Designing a minibinder for a KEOPS complex Pcc1-like subunit

The binder covers a surface formed by a strand near the target's N terminus and a neighbouring helix. The target is the Pcc1-like subunit of the KEOPS complex from a Euryarchaeota archaeon, possibly just one domain of it. The 87-residue minibinder pairs its first strand with the target's strand and lays its second helix against the target's helix. None of these binders has been made or tested, so every structure and outcome is a prediction.

Target sequence: MQKAFLEFHHPRADVIERALKPESAEPMPKTSVRISKDGDRITLDIESQDMNGLRAAINSYLRWIDMTVRITDRIGE

Starting binder: MSYIFDILINLIIEKDGEKIIFSFQKLKEPKKILAKVEGSKELKKIVDKYVKKFEELNEEKIEDEEKSIILILIELVDELLNFLLKN

Predicted structure:
């Protein structure tokens, strides 16, 4: 079992969490992701049966965070 | 009280009971990017390569700096994970 804990802080964490939460409900094979927010802090708890699954999940969520931040900054909210 | 960072990212990877801890901070004051890993020398070499990229970005452009930094961070994390996958 491979695990990752990803924590990040952003002033628009509320927007980012809302964008990420529907994706965390879609299961990836042999991989689980839980998302939580506390103020400006977002935490992802990622578990996978192998490193390929862990890598895929981390990459996917980092790309999703990037896309959400870009959209949020363009809208100004 | 001074709240001086824009972005803080911590990534802890647990592989076969061994922890690899990667931390990244972008500071507003002083304007600075800090990235480090607790792990092997090979992992540290990977991080050091990207620290140089962050330093170059900090000197060249300010516009869309956060978006560029996140893209470089994604590349860095992917290279760390690929190294762990192969080793």
């Amino acid at each position: 079992m491979q695990k990752a804990f990803l924590e990040f802080h952003h002033p628009r964490a509320d927007v980012i969490e809302r964008a990420l939460k529907p994706e965390s409900a879609e299961p990836m094979p042999k991989t689980s992701v839980r998302i939580s927010k506390d103020g400006d802090r977002i935490t992802l708890d990622i578990e996978s049966q192998d490193m390929n699954g862990l890598r895929a999940a981390i990459n996917s969520y980092l790309r999703w965070i990037d896309m959400t931040v870009r959209i949020t900054d363009r809208i100004g909210e | 009280m001074s709240y001086i960072f824009d972005i803080l990212i911590n990534l802890i990877i647990e592989k076969d009971g061994e922890k690899i801890i990667f931390s990244f901070q972008k500071l507003k004051e002083p304007k600075k990017i800090l990235a480090k890993v607790e792990g092997s020398k090979e992992l540290k070499k990977i991080v050091d390569k990207y620290v140089k990229k962050f330093e170059e970005l900090n000197e060249e452009k300010i516009e869309d700096e956060e978006k560029s930094i996140i893209l470089i961070l994604i590349e860095l994390v992917d290279e760390l994970l690929n190294f762990l996958l192969k080793n």

Each trial mutates the running best, initially the starting binder, and is compared with it. Residues belong to the binder unless assigned to the target.

Trial 1. Problem: How do N10→R, L11→P and E14→N, all in the first strand, fare? Solution: They rank far worse, and no reliable pose emerges. Originally, N10 and E14 form backbone hydrogen bonds with target E7 and K3, while L11 rests on target L6. Proline lacks an amide hydrogen and suits strands poorly, so it may disrupt the pairing.

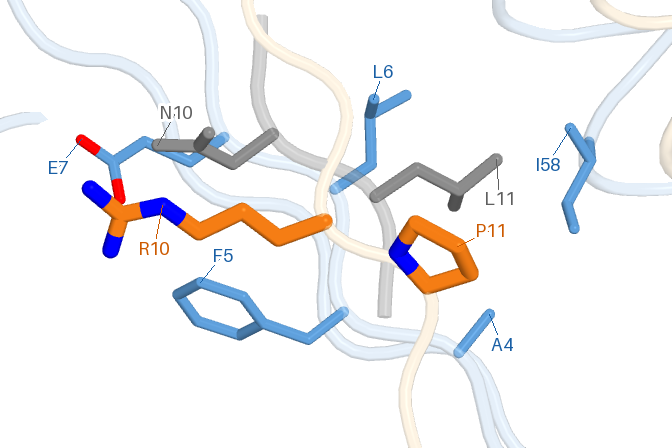
N10→R and L11→P, laid onto the earlier pose near target L6 and E7, with old side chains gray, new ones orange and target residues blue. Only one of the repeated predictions is pictured each time, with dashes for its possible hydrogen bonds; a bond that most other predictions lack is treated as absent in the text.

Trial 2. Problem: What follows from L11→E and E14→Q in the strand, with I70→Y in the second helix? Solution: The calculation disfavors them, again without a dependable pose. L11 had packed against target L6, and I70 against target D66. Losing the nonpolar leucine or crowding in a tyrosine could each be responsible.

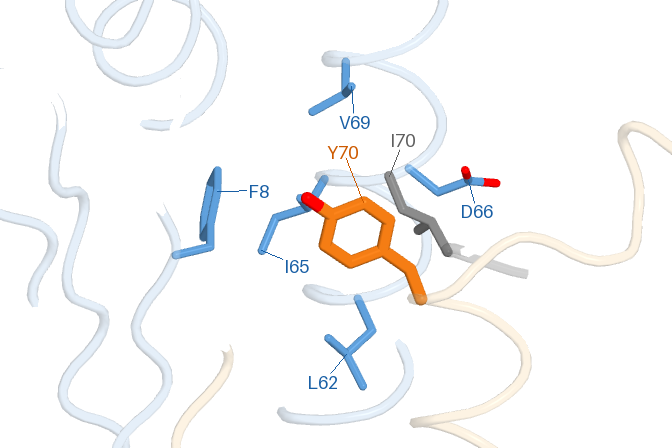
I70→Y among target F8, L62, D66 and V69.

Trial 3. Problem: How does N10→S fare alongside D16→L, in the loop after the strand? Solution: This pair ranks far worse. N10 had paired with target E7, and D16 had grazed target Q2. The variant's placement is too uncertain for contacts to explain the drop.

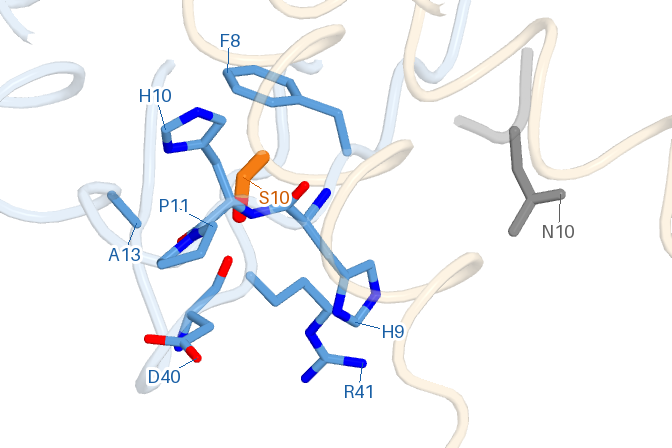
N10→S, laid onto the earlier pose, with target F8, H9 and H10.

Trial 4. Problem: What do the strand mutations F5→Y and I9→V do? Solution: They rank better and become the running best. Position 5 gives up its packing on target H9, and the smaller valine only brushes target F8, where isoleucine had packed. Meanwhile, D16 gains hydrogen bonds to target Q2, perhaps securing the far end of the pairing.

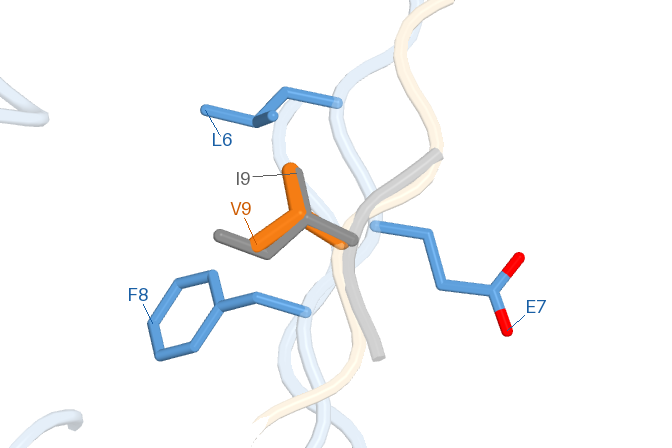
I9→V beside target L6, E7 and F8.

Trial 5. Problem: What comes of K61→G in a loop and E66→L in the second helix? Solution: The calculation strongly disfavors them. Position 61 has no lasting target contact either way. Leucine cannot keep E66's hydrogen bond to target H10 and settles on target V69 instead. The binder shifts and L8 replaces N10 opposite target E7, suggesting that the strands slip out of register.

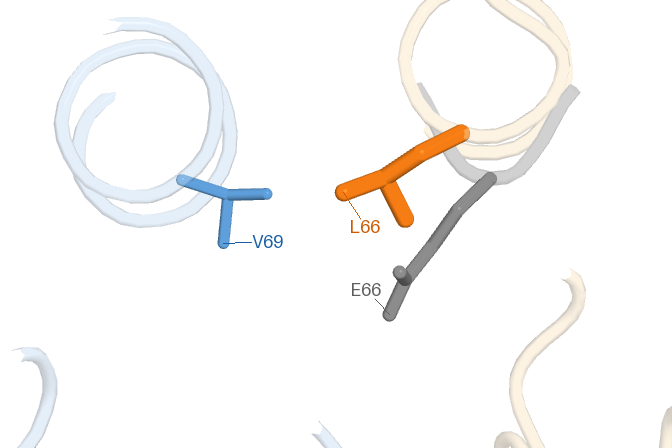
E66→L near target V69, with the old binder laid onto the new pose.

Trial 6. Problem: How does I7→T in the strand fare with K67→S and N82→L in the second helix? Solution: The calculation favors the set, which is carried forward. Position 7 goes from a glancing contact to a backbone hydrogen bond with target H9, though L8 loses its own. Serine removes a positive charge beside target R70, plausibly easing repulsion. L82 keeps the packing on target R55 without asparagine's hydrogen bond. No mutation can be credited alone.

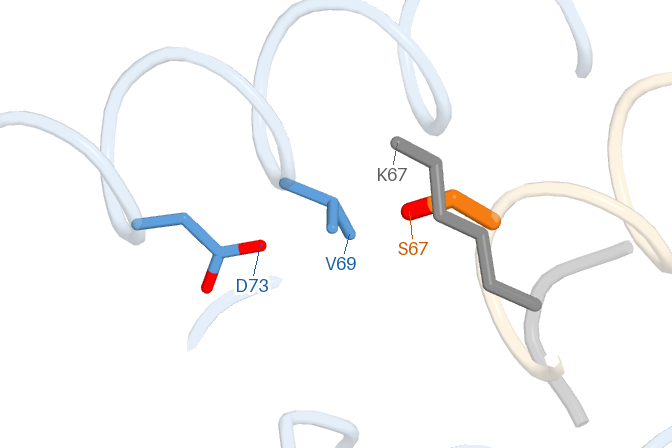
K67→S near target V69 and D73, with the old binder laid onto the new pose.

Trial 7. Problem: What happens with I13→L in the strand and L85→I near the C terminus? Solution: The variant ranks far worse. I13 had packed on target A4, which leucine only skims. Position 85 keeps target M51 but loses target N52. Both swaps preserve size, so shape may matter, and isoleucine's branching near the backbone generally suits strands.

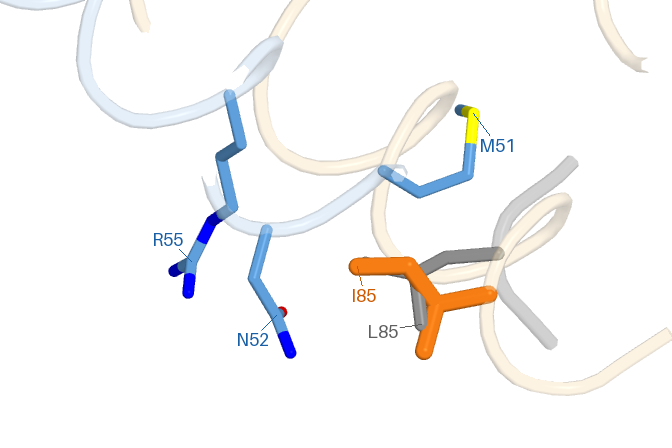
L85→I beside target M51, N52 and R55.

Trial 8. Problem: How do I74→V and D78→L, both in the second helix, compare? Solution: They are heavily disfavored, and the pose moves. Valine retains target L62 but no longer reaches target R63. Leucine packs on target R55 and N59, but forfeits aspartate's salt bridge to the former and hydrogen bond to the latter. This polar patch probably prefers a charged partner.

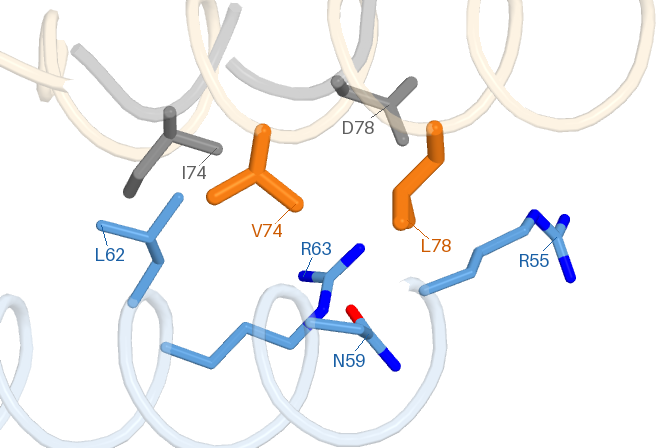
D78→L and I74→V facing target R55, N59, L62 and R63.

Trial 9. Problem: What is the effect of I12→A and K15→Y in the strand? Solution: The design ranks far worse. Alanine keeps the backbone pairing with target F5 but loses isoleucine's packing against it. Tyrosine touches target M51, as lysine did, and also target Q2, while D16 loses its bonds to that glutamine. Backbone pairing alone may be insufficient.

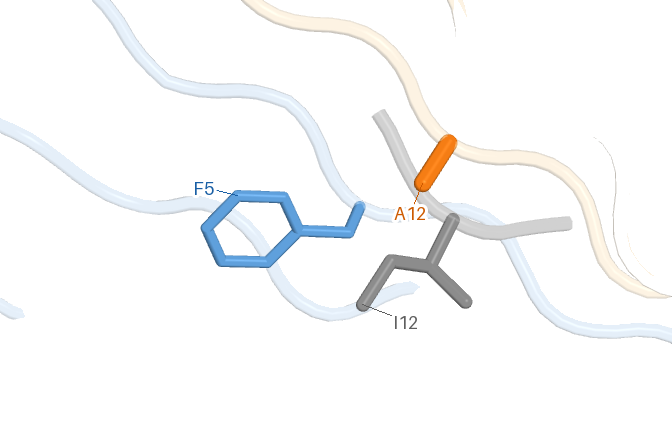
I12→A opposite target F5.

Trial 10. Problem: Where does K15→G in the strand, with I70→L in the second helix, leave the design? Solution: It ranks far worse, in a shifted pose. Glycine abandons the contact with target M51, and position 70 moves from target D66 to target L62 and R63. I13 and E14 also lose packing, possibly because flexible glycine loosens the strand's end.

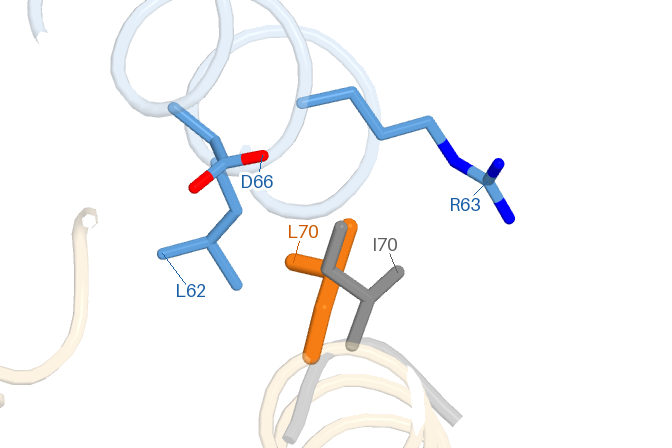
I70→L near target L62, R63 and D66, with the old binder laid onto the new pose.

Trial 11. Problem: How does E56→K in the first helix fare with L85→I? Solution: The pair ranks better and becomes the running best. I85 retains target M51 and N52 and adds target R55, while L84 gains packing on target M51. Position 56 makes no sustained target contact before or after, so any effect is probably indirect. Since L85→I also appears in trial 7, that setback points toward I13→L.

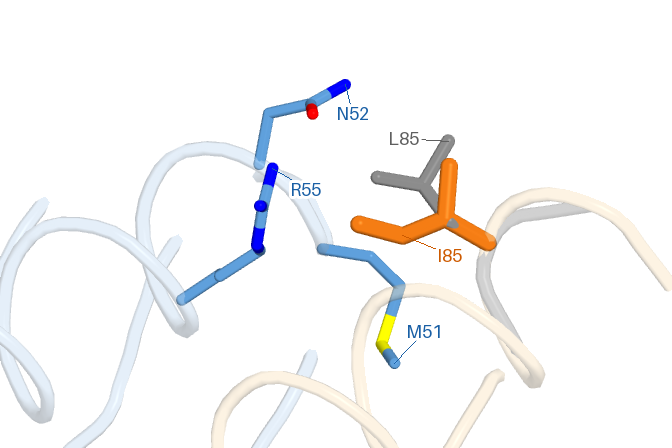
L85→I with target M51, N52 and R55.

Trial 12. Problem: What results from N10→E, Q25→L in the second strand and L71→Q in the second helix? Solution: The calculation strongly disfavors them, and the binder moves. E10 keeps the backbone pairing with target E7 but trades asparagine's additional hydrogen bond for a like-charge encounter, a plausible cost. Position 25 stays clear of the target, and position 71 remains peripheral.

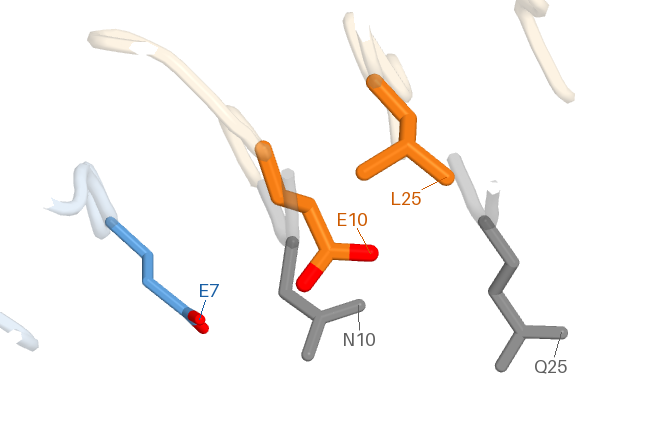
N10→E and Q25→L, with target E7.

Trial 13. Problem: How do the loop mutation D64→Y and the helix mutation L71→M fare? Solution: They rank worse. Tyrosine removes a negative charge near target D73 but finds no stable contact. Methionine, like leucine, only grazes target D66 and R70. These local changes explain little, although elsewhere S67 loses a hydrogen bond to target H10 and L84 releases target M51.

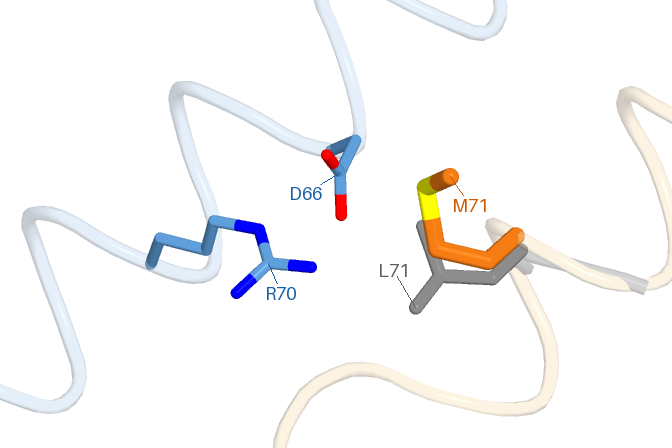
L71→M near target D66 and R70.

Trial 14. Problem: What do N10→H, I13→V and E14→P do in the strand? Solution: They rank far worse. Position 10 now pairs with target F5 instead of target E7, and position 13 leaves target A4 for target Q2 and M51. Proline lies against target M1 and Q2, without E14's backbone bond to target K3. The register slips, perhaps because proline cannot donate a hydrogen bond.

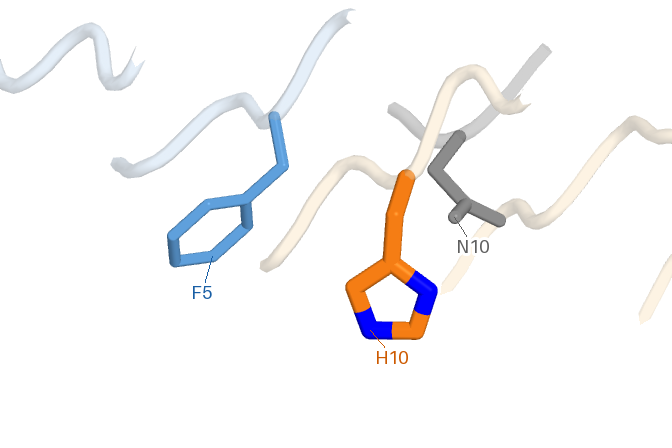
N10→H beside target F5, with the old binder laid onto the new pose.

Trial 15. Problem: How do N10→E and I13→L fare together? Solution: They are strongly disfavored. E10 stays paired with target E7 and touches target F5, but again sets acid beside acid in place of a hydrogen bond. L13 preserves the packing on target A4, while E66 and S67 lose hold of target H10. Every replacement of N10 or I13 accompanies a drop, suggesting that both are well matched, though neither is changed alone.

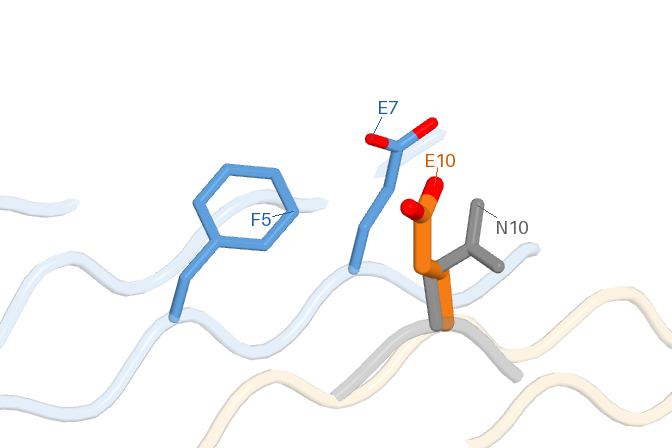
N10→E next to target F5 and E7.

Trial 16. Problem: What follows from L8→K in the strand, with D16→G and E63→P in loops? Solution: The result ranks far worse. K8 turns a faint contact into packing and backbone pairing with target H9, but glycine loses D16's hydrogen bonds to target Q2. I13 and E14 lose packing too, so that end may fray. Position 63 has no persistent target contact either way.

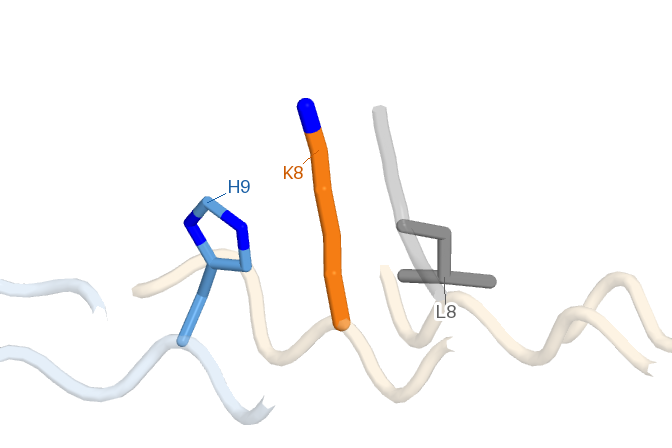
L8→K beside target H9.

The overall best comes from trial 11 and carries F5→Y, I7→T, I9→V, E56→K, K67→S, N82→L and L85→I. It ranks far better than the starting binder, with a confidently predicted interface.

Final binder: MSYIYDTLVNLIIEKDGEKIIFSFQKLKEPKKILAKVEGSKELKKIVDKYVKKFEKLNEEKIEDEESSIILILIELVDELLLFLIKN

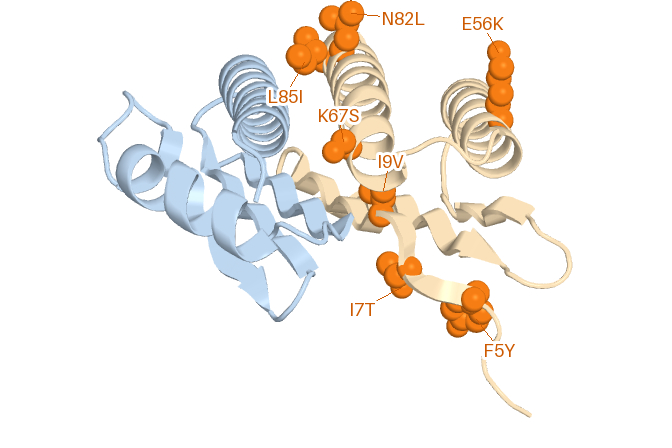
The final complex, with the target pale blue, the binder pale orange and side chains that differ from the start as orange spheres.

Along the target's strand, the predictions favor backbone pairing of binder positions 10, 12 and 14 with target E7, F5 and K3. They favor neutral, polar asparagine at 10, large aliphatic side chains at 11 to 13, K15 against target M51, and D16 hydrogen-bonded to target Q2.

On the binder's second helix, they favor aliphatic residues at 70, 73, 74, 77 and 81, covering target F8, L54, I58, L62 and V69. L82, L84 and I85 extend that cover around target M51 and R55. Polar partners matter too: D78 for target R55 and N59, and E66 and S67 near target H10.

With the caution that mutations always come in groups, the predictions argue against proline or glycine in the pairing strand, an acid opposite target E7, a positive charge beside target R70, smaller side chains at 12 and 74, and a nonpolar replacement for D78.